Client: The target is the ribosome-associated translation inhibitor RaiA from a Candidatus Woesearchaeota archaeon: MEPIQITGIKDLDEMEIESVNRLANRYYSKIQREIKNITSLTVHIKSYEKQGREKKYSVHVKVIAPTRIFVSTKTSDWDLEKALHKSFRDVIREMQHSLHTDDQHKKGR

The starting design is a 93-residue minibinder: QFFFLLDLNFDDSPDGNEDLFIVLMMQQPESIIIQIIDYYGISDRQIRNAIRYARSDAREIRRRGFPNSRQVVRDYRYLIRVLRRELRRRRAQ

Here is the predicted structure of the unmutated complex.
Amino acid sequence: MEPIQITGIKDLDEMEIESVNRLANRYYSKIQREIKNITSLTVHIKSYEKQGREKKYSVHVKVIAPTRIFVSTKTSDWDLEKALHKSFRDVIREMQHSLHTDDQHKKGR
Amino acid sequence: QFFFLLDLNFDDSPDGNEDLFIVLMMQQPESIIIQIIDYYGISDRQIRNAIRYARSDAREIRRRGFPNSRQVVRDYRYLIRVLRRELRRRRAQ
């Protein structure tokens, strides 16, 4: 759990923070499968009310590795867990794309 | 290097960018934080807003507590120190 950081919690309640912790830990294991030696995972949540009624969540995820930084910055949803899933899937997709490009640089073709 | 390979599209919204800058700068050494500031043209106003945001969020993280909250507060304190140094450098020029 040491490298997982959750920020932007000022507008979140305890249940919301627990959901973020749970999902961040679950995805951290998956992220470690994509790239070794992750030095940190940052999950940032911003929440805001539309017209004072419904709460919308914007989620940013940053993964720091020794040679790479991966970010997801444009995911949101009215459901916090859905926003988290979208953000983690987005950053994992970015990691997979970046690693595929590195594989093409490994001579072979 | 990390930051010369990042292709980030910043939101045009006046509300959203300071917390994104904090996310980019967290847990980076000072030299990298300065490179981020210079590369993205982060203004003095944005630096001051980022400091205000970081202080507010660190206060809530410390108050509520959760796994790793102490480390997050330390990282925020470091970032704030770096950002204040940069504002001082800009004022001295």
């Amino acid at each position: 759990m040491e490298p997982i950081q959750i920020t932007g919690i000022k507008d979140l309640d305890e249940m919301e923070i627990e959901s973020v912790n749970r999902l961040a830990n679950r995805y951290y294991s998956k992220i470690q499968r994509e790239i070794k030696n992750i030095t940190s995972l940052t999950v940032h949540i911003k929440s805001y009310e539309k017209q004072g009624r419904e709460k919308k969540y914007s989620v940013h995820v940053k993964v720091i590795a020794p040679t790479r930084i991966f970010v997801s910055t444009k995911t949101s949803d009215w459901d916090l867990e859905k926003a988290l899933h979208k953000s983690f899937r987005d950053v994992i997709r970015e990691m997979q794309h970046s690693l595929h490009t590195d594989d093409q640089h490994k001579k072979g073709r | 290097q990390f930051f010369f390979l990042l292709d980030l599209n910043f939101d045009d919204s006046p509300d959203g960018n300071e917390d994104l800058f904090i996310v980019l700068m967290m847990q980076q050494p000072e030299s990298i934080i300065i490179q981020i500031i210079d590369y993205y043209g982060i203004s003095d106003r944005q630096i001051r807003n980022a400091i205000r945001y970081a202080r507010s969020d660190a206060r809530e993280i410390r108050r509520r507590g959760f796994p790793n909250s102490r480390q997050v507060v330390r990282d925020y304190r470091y970032l704030i120190r770096v950002l204040r140094r940069e504002l001082r450098r800009r004022r001295a020029q």

Where does it sit?

Consultant: It lies across the target's strands and adjoining loops. The binder's first helix meets the target's Ile69, and its second covers His44, His60 and Lys62. Its fourth helix runs along the target's Gly8 to Lys10 loop, and its fifth meets Gln5 and Thr7. Every structure and outcome here is computed, and none is confirmed by experiment.

Client: Does a Phe10Met/Gln28Leu binder bind more or less avidly than the starting design?

Consultant: More avidly, by prediction. In a binder loop, Gln28 only grazes the target's Lys62, Ile64 and Ile69, whereas Leu28 packs against Ile69, a natural partner for a nonpolar side chain. Position 10, in the first helix, has no steady target contact either way. Leucine is the more obvious explanation, but the two are not separated. Both carry forward in the best design so far.

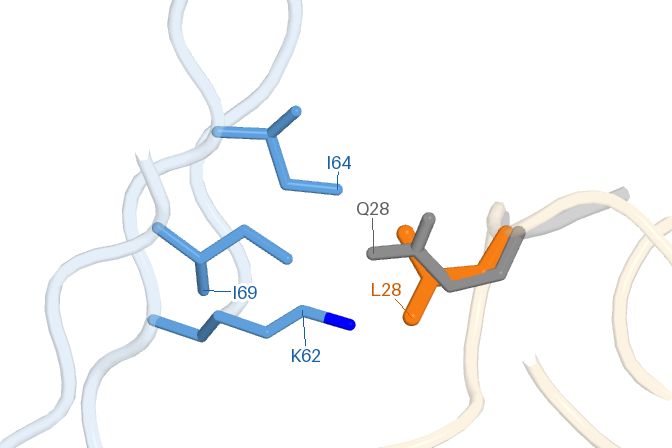
Gln28Leu near the target's Lys62, Ile64 and Ile69, with the old side chain gray, the new one orange and target residues blue. Throughout, dashed lines are the polar contacts of just the one model drawn; the text follows the consensus of the predictions, so the two can differ.

Client: Were the binder to carry Glu60Gln, how would it fare against the best design so far?

Consultant: Likely far worse. Glu60, in the fourth helix, rests against the target's Lys10, and with glutamine no binding pose is reliably predicted. The shape hardly changes, so losing a negative charge beside lysine may matter.

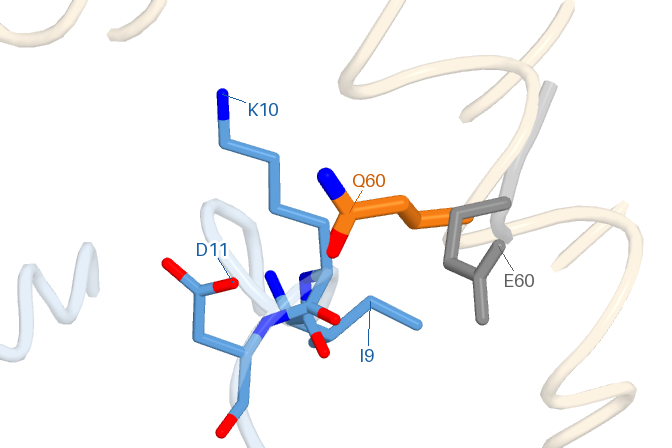
Glu60Gln laid onto the earlier pose, near the target's Ile9, Lys10 and Asp11.

Client: Which direction does binding move with Gln71Asn?

Consultant: Steeply downward in the prediction, with no convincing pose left. Gln71, in the fifth helix, only brushes the target's Gln5. Asparagine is shorter and less suited to helices, but so faint a contact does not explain the drop.

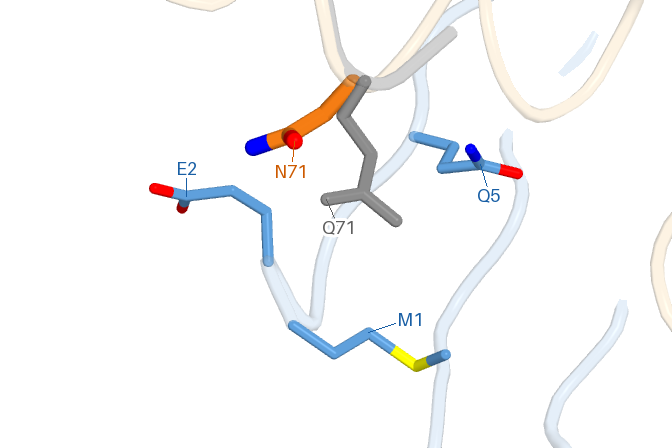
Gln71Asn laid onto the earlier pose, near the target's Met1, Glu2 and Gln5.

Client: Does Leu28Asn/Phe66Arg/Asn68Ser hurt binding?

Consultant: Yes, predicted binding suffers badly, and the pose becomes uncertain. All three are binder loop residues. Leu28 and Phe66 cover the target's Ile69 and Ile9, respectively, while Asn68 packs against Glu2 and hydrogen-bonds to the Ile4 backbone. Putting polar groups against two isoleucines and shortening a hydrogen-bonding side chain could each contribute.

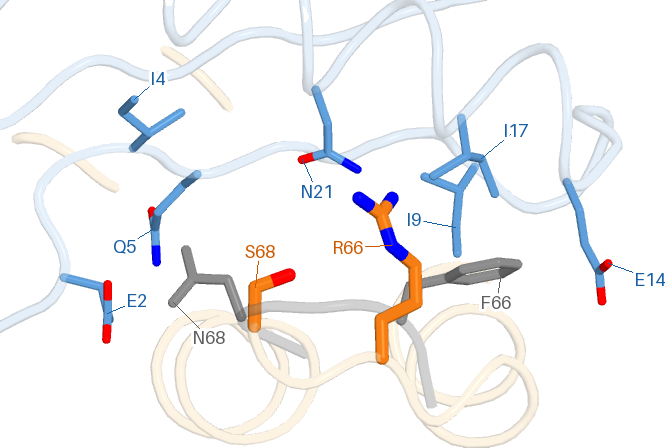
Asn68Ser and Phe66Arg laid onto the earlier pose, near the target's Glu2, Ile4 and Ile9.

Client: Does Gly16Glu/Met26Lys reduce how well the binder holds on?

Consultant: Yes, the modelled hold is greatly reduced, with no dependable pose. Both lie in binder loops. Gly16 has no steady target contact, and Met26 bonds through its backbone to the target's Lys62. Replacing glycine can strain a turn, and lysine brings a positive charge near another, but this design cannot separate those possibilities.

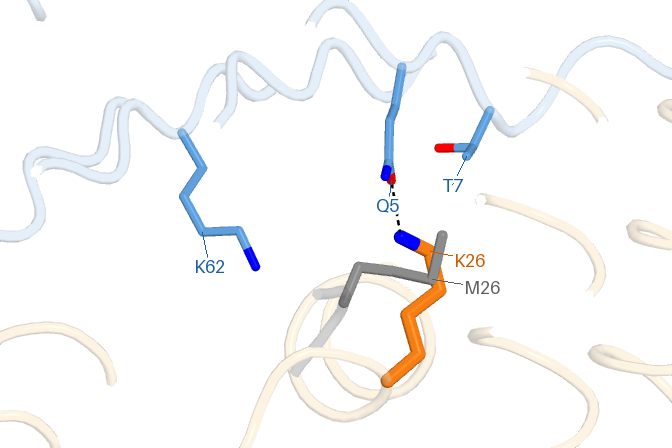
Met26Lys near the target's Gln5, Thr7 and Lys62.

Client: Does the Asp57Tyr variant bind more or less avidly?

Consultant: Far less avidly, the prediction says, and its placement is uncertain. From the fourth helix, Asp57 hydrogen-bonds to the backbone of the target's Gly8 and Ile9. A small carboxylate suits exposed backbone NH groups, and a bulky ring probably cannot take its place.

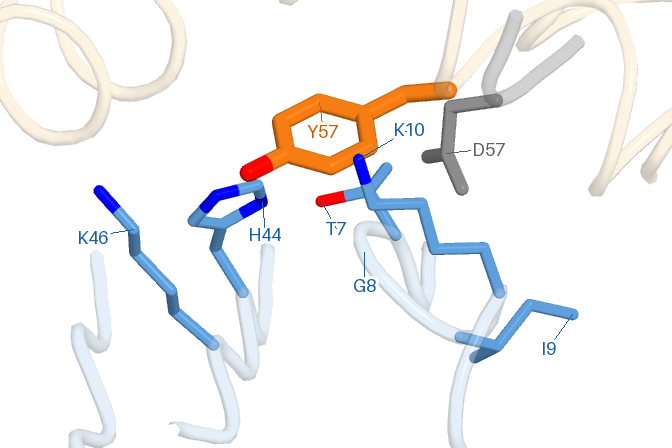
Asp57Tyr near the target's Gly8, Ile9, Lys10 and His44.

Client: How would the binder fare with Asp57Glu/Asp75Glu?

Consultant: Likely far worse, with no trustworthy pose. Asp57 holds that same loop backbone, and Asp75, in the fifth helix, hydrogen-bonds to the target's Gln5. Both charges survive but each side chain grows by one carbon, which suggests that reach matters at one or both positions.

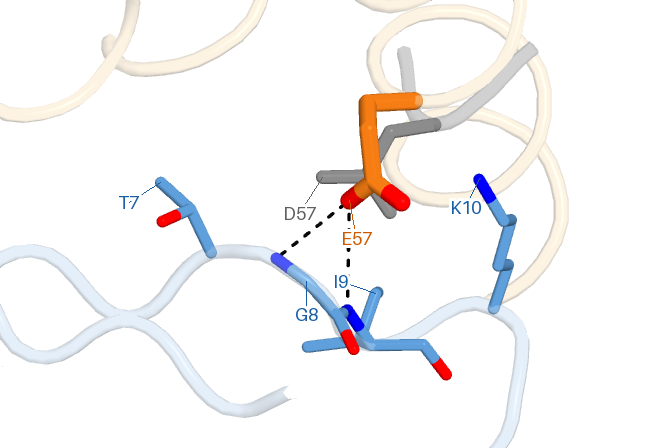
Asp57Glu near the target's Thr7, Gly8, Ile9 and Lys10.

Client: Which way does binding go with Glu60Tyr?

Consultant: Sharply downward, as computed. Where the binder's Glu60 lies against the target's Lys10, tyrosine yields no settled pose. Neither a similar-sized amide nor a large ring stands in for glutamate here, consistent with a preference for the acid.

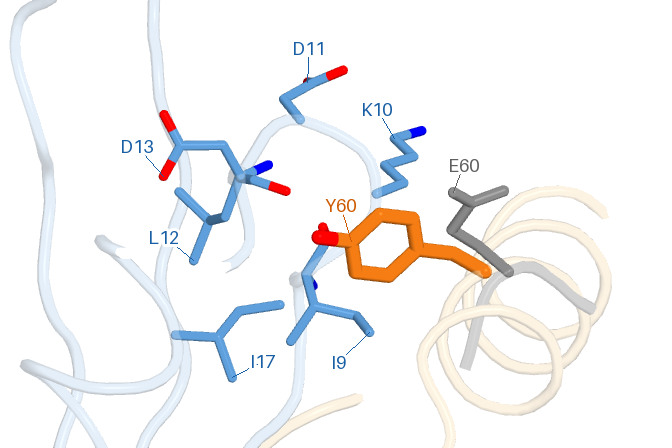
Glu60Tyr laid onto the earlier pose, near the target's Ile9, Lys10 and Asp11.

Client: Does Ser56Glu/Phe66Leu harm binding?

Consultant: No, predicted binding is essentially unchanged. Position 56, in the fourth helix, only skims the target's Lys10 as either residue. Leu66 keeps phenylalanine's contact with the target's Ile9 and adds Ile17. However, the binder's Leu28 loses Ile69, Arg64 loses its bond to the Ile9 backbone, and Asn68 stops packing against Glu2. Gains and losses may cancel, and the pair is not kept.

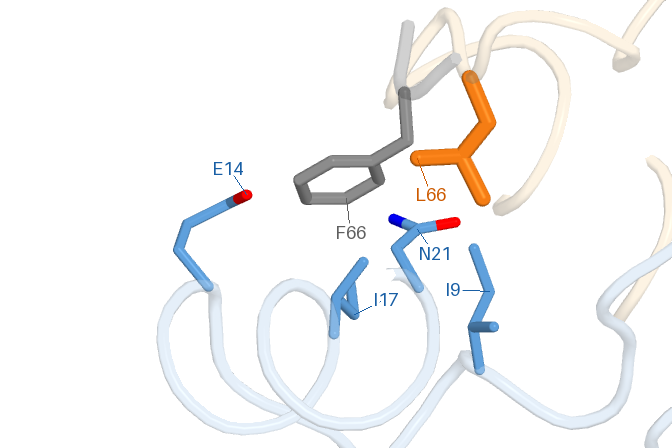
Phe66Leu near the target's Ile9, Glu14, Ile17 and Asn21.

Client: Does Ile61Thr loosen the binder's hold?

Consultant: No, the expected hold is about the same. Ile61, in the fourth helix, packs against the target's Ile9, which the smaller threonine hardly reaches, and the binder's Asn68 loses its packing on Glu2. Perhaps in compensation, the binder's Tyr53 gains packing against the target's Lys10, and Asp57 bonds to that residue's backbone. The best design so far keeps isoleucine.

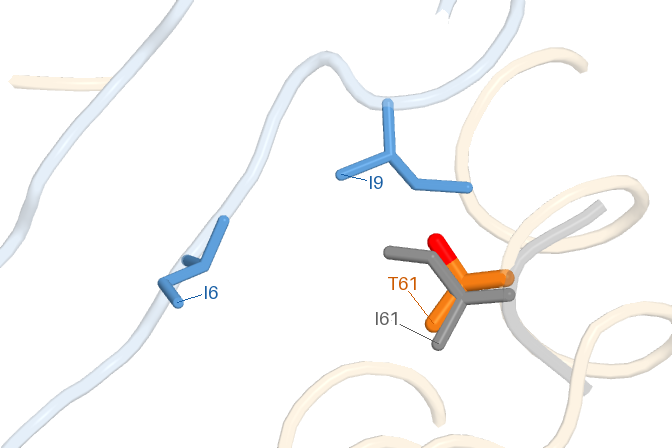
Ile61Thr near the target's Ile6 and Ile9.

Client: Is the Glu60Arg/Ile61Leu variant a more or less avid binder?

Consultant: Less avid, in the prediction. Arg60 still lies against the target's Lys10 and Leu61 against Ile9, but the binder's Leu28 loses Ile69 and Arg64 loses its bond to the Ile9 backbone. Like charges at position 60 may be unfavorable, though the leucine could contribute. This pair keeps a pose where the neutral replacements of Glu60 do not, so charge alone cannot explain that position.

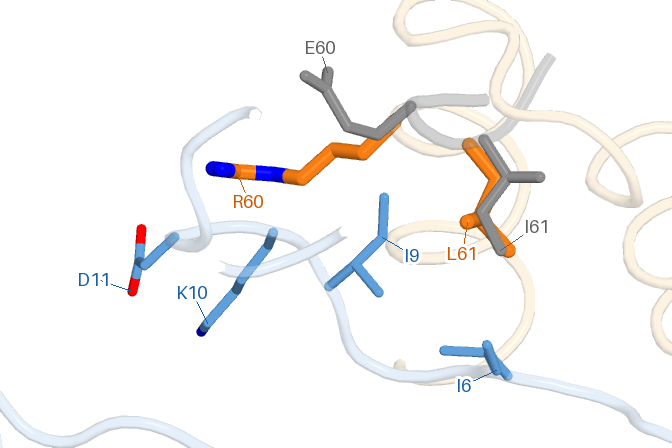
Glu60Arg and Ile61Leu near the target's Ile6, Ile9, Lys10 and Asp11.

Client: Were the binder to carry Asp19Arg/Arg64Tyr, how would it do?

Consultant: Likely far worse, without a credible pose. Asp19, in the second helix, packs against the target's His44 and forms a salt bridge with Lys46, which arginine would be expected to repel. Arg64, in the fourth helix, bonds to the backbone of the target's Ile9 and Leu12, an arrangement tyrosine is unlikely to copy. Either change could be responsible.

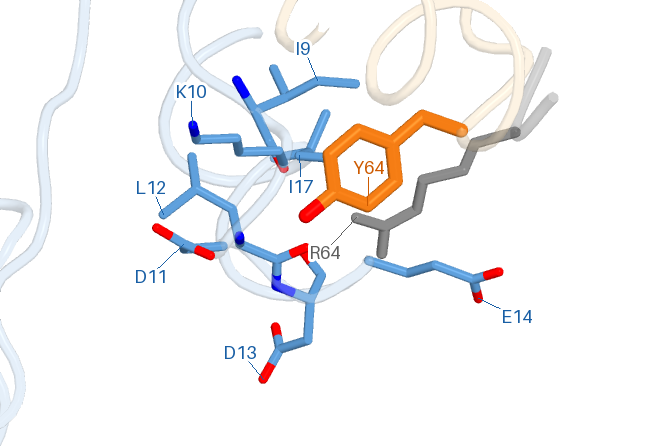
Arg64Tyr laid onto the earlier pose, near the target's Ile9, Leu12, Glu14 and Ile17.

Client: Where does binding move with Asp7Glu/Met25Asp/Asp57Leu?

Consultant: Far downward in the model, leaving the pose unresolved. Asp7, in the first helix, and Met25, in the second, make only glancing contact with the target's Lys74 and Lys62, respectively. Leucine cannot make Asp57's side-chain bonds to the target's loop backbone. That fits the other Asp57 replacements, although it is not isolated here.

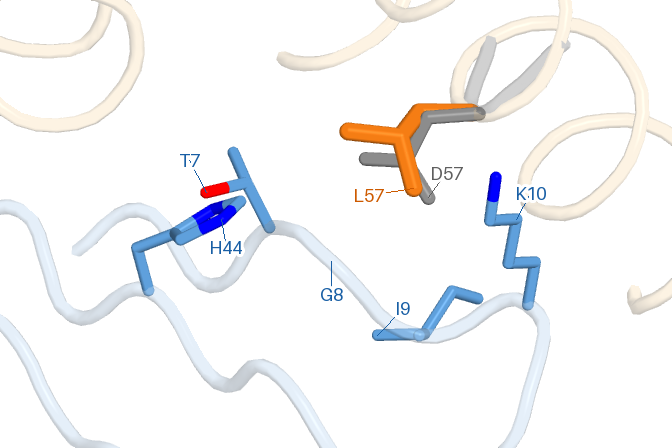
Asp57Leu laid onto the earlier pose, near the target's Gly8, Ile9 and Lys10.

Client: Does Phe4Tyr/Asp7Glu/Asn17Asp hurt binding?

Consultant: Yes, severely by prediction, and no clear pose emerges. The binder's Phe4, in the first helix, and Asn17, in a loop, have no steady target contact, while Asp7 just reaches the target's Lys74. The contacts do not account for this result.

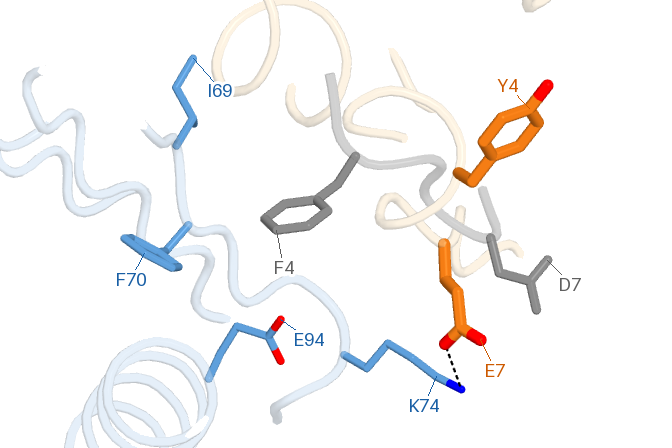
Asp7Glu and Phe4Tyr near the target's Ile69, Phe70, Lys74 and Glu94.

Client: Does Met26Lys/Ser43Thr/Phe66Leu weaken the hold?

Consultant: No, the predicted hold becomes firmer. Lys26 keeps the backbone bond to the target's Lys62 and, despite their like charges, adds hydrogen bonds to Gln5 and Thr42. Leu66 extends the packing from the target's Ile9 to Ile6 and Ile17. Loop position 43 has no steady target contact before or after. The binder's Gln27 gains Ile64, while Val23 loses His60 and Arg64 loses its bond to the Ile9 backbone.

No substitution earns sole credit, and all three enter the best design so far. Since lysine can be accommodated at 26, Gly16Glu now looks the likelier problem in the earlier pair.

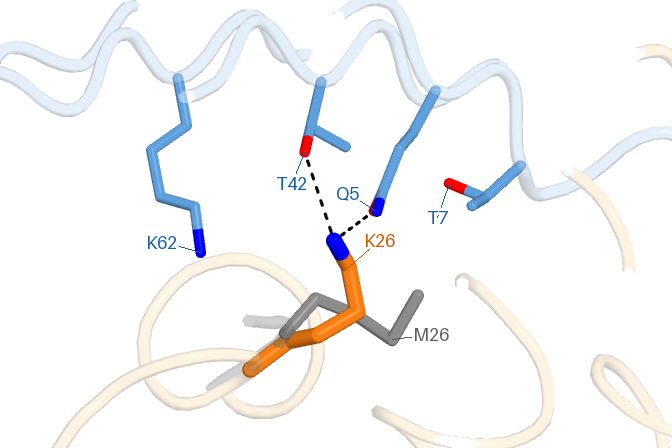
Met26Lys near the target's Gln5, Thr7, Thr42 and Lys62.

Client: With Leu8His added, is binding more or less avid?

Consultant: More avid, as modelled, so it carries forward. Leu8, in the first helix, has no steady target contact, whereas His8 bonds through its backbone to the target's Lys74. The binder's Asn9 gains packing and a backbone bond with Thr73, and Arg64 gains a salt bridge with Glu14, while Asp7 loses one with Lys74. Because the histidine's bond comes from the backbone, the benefit may lie in how this stretch settles against the target.

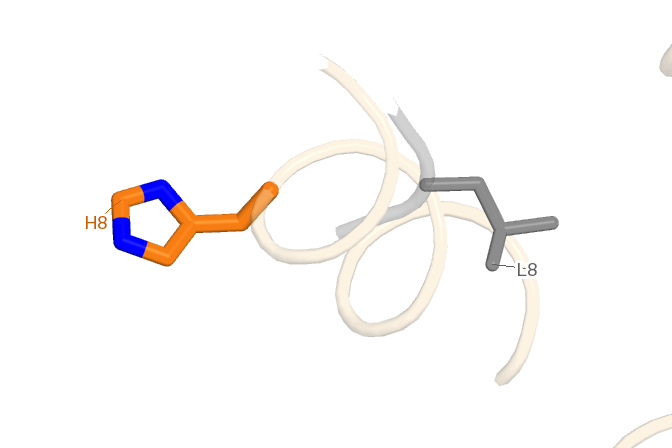
Leu8His, with the old binder laid onto the new pose and no target residue close enough to draw.

Client: How would the binder fare with Phe3Asp?

Consultant: Likely far worse. In the best design so far, this first-helix position has no steady target contact, and aspartate makes none either. The binder's Leu20 gains the target's His60, but Asn9 loses its contacts with Thr73 and Tyr53 loses its hydrogen bond to His44. The effect seems indirect, perhaps because the ring supports the binder's own packing.

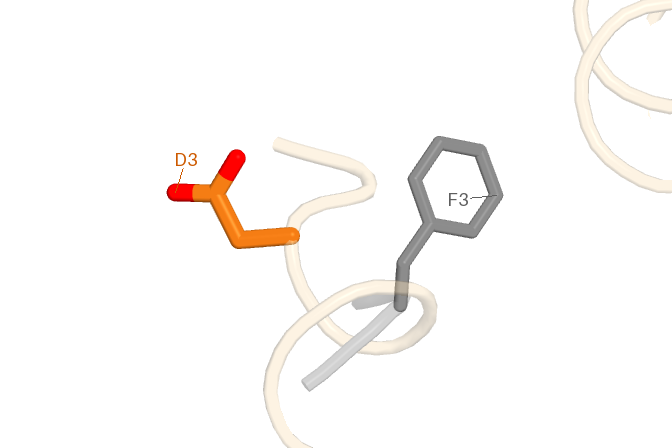
Phe3Asp, with the old binder laid onto the new pose and no target residue close enough to draw.

Client: Which design is best overall?

Consultant: The one carrying Leu8His/Phe10Met/Met26Lys/Gln28Leu/Ser43Thr/Phe66Leu, which has a confidently modelled interface and is predicted to bind far better than the start: QFFFLLDHNMDDSPDGNEDLFIVLMKQLPESIIIQIIDYYGITDRQIRNAIRYARSDAREIRRRGLPNSRQVVRDYRYLIRVLRRELRRRRAQ

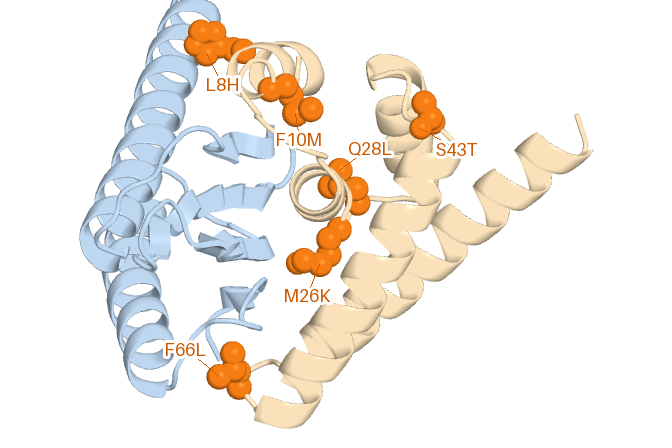
The final complex, with the target pale blue, the binder pale orange and side chains that differ from the start as orange spheres.

Client: What does this target want from a binder?

Consultant: The predictions favor short, well-placed polar groups along the target's Gly8 to Glu14 stretch. The clearest preferences are binder Asp57 against the backbone and Glu60 beside Lys10, with Arg64 reaching Leu12 and Glu14. They also favor nonpolar cover for the target's isoleucines, with Leu28 on Ile69 and Leu66 on Ile6 and Ile9, although position 61 tolerates threonine.

Across the strands, the favored design uses Lys26 for hydrogen bonds to the target's Gln5 and Thr42, Asp75 for Gln5, and Asp19 and Tyr53 for His44. Backbone bonds tie binder residues 23, 24 and 26 to the target's Lys62, and His8 and Asn9 to Lys74 and Thr73. Many of these preferences rest on grouped substitutions or on contacts alone.

The predictions argue against replacing Asp57 or Glu60 and, less certainly, against polar residues at 28 and 66 or a positive charge facing the target's Lys46. They also discourage treating residues such as the binder's Phe3 and Gln71 as free to change simply because they make little contact.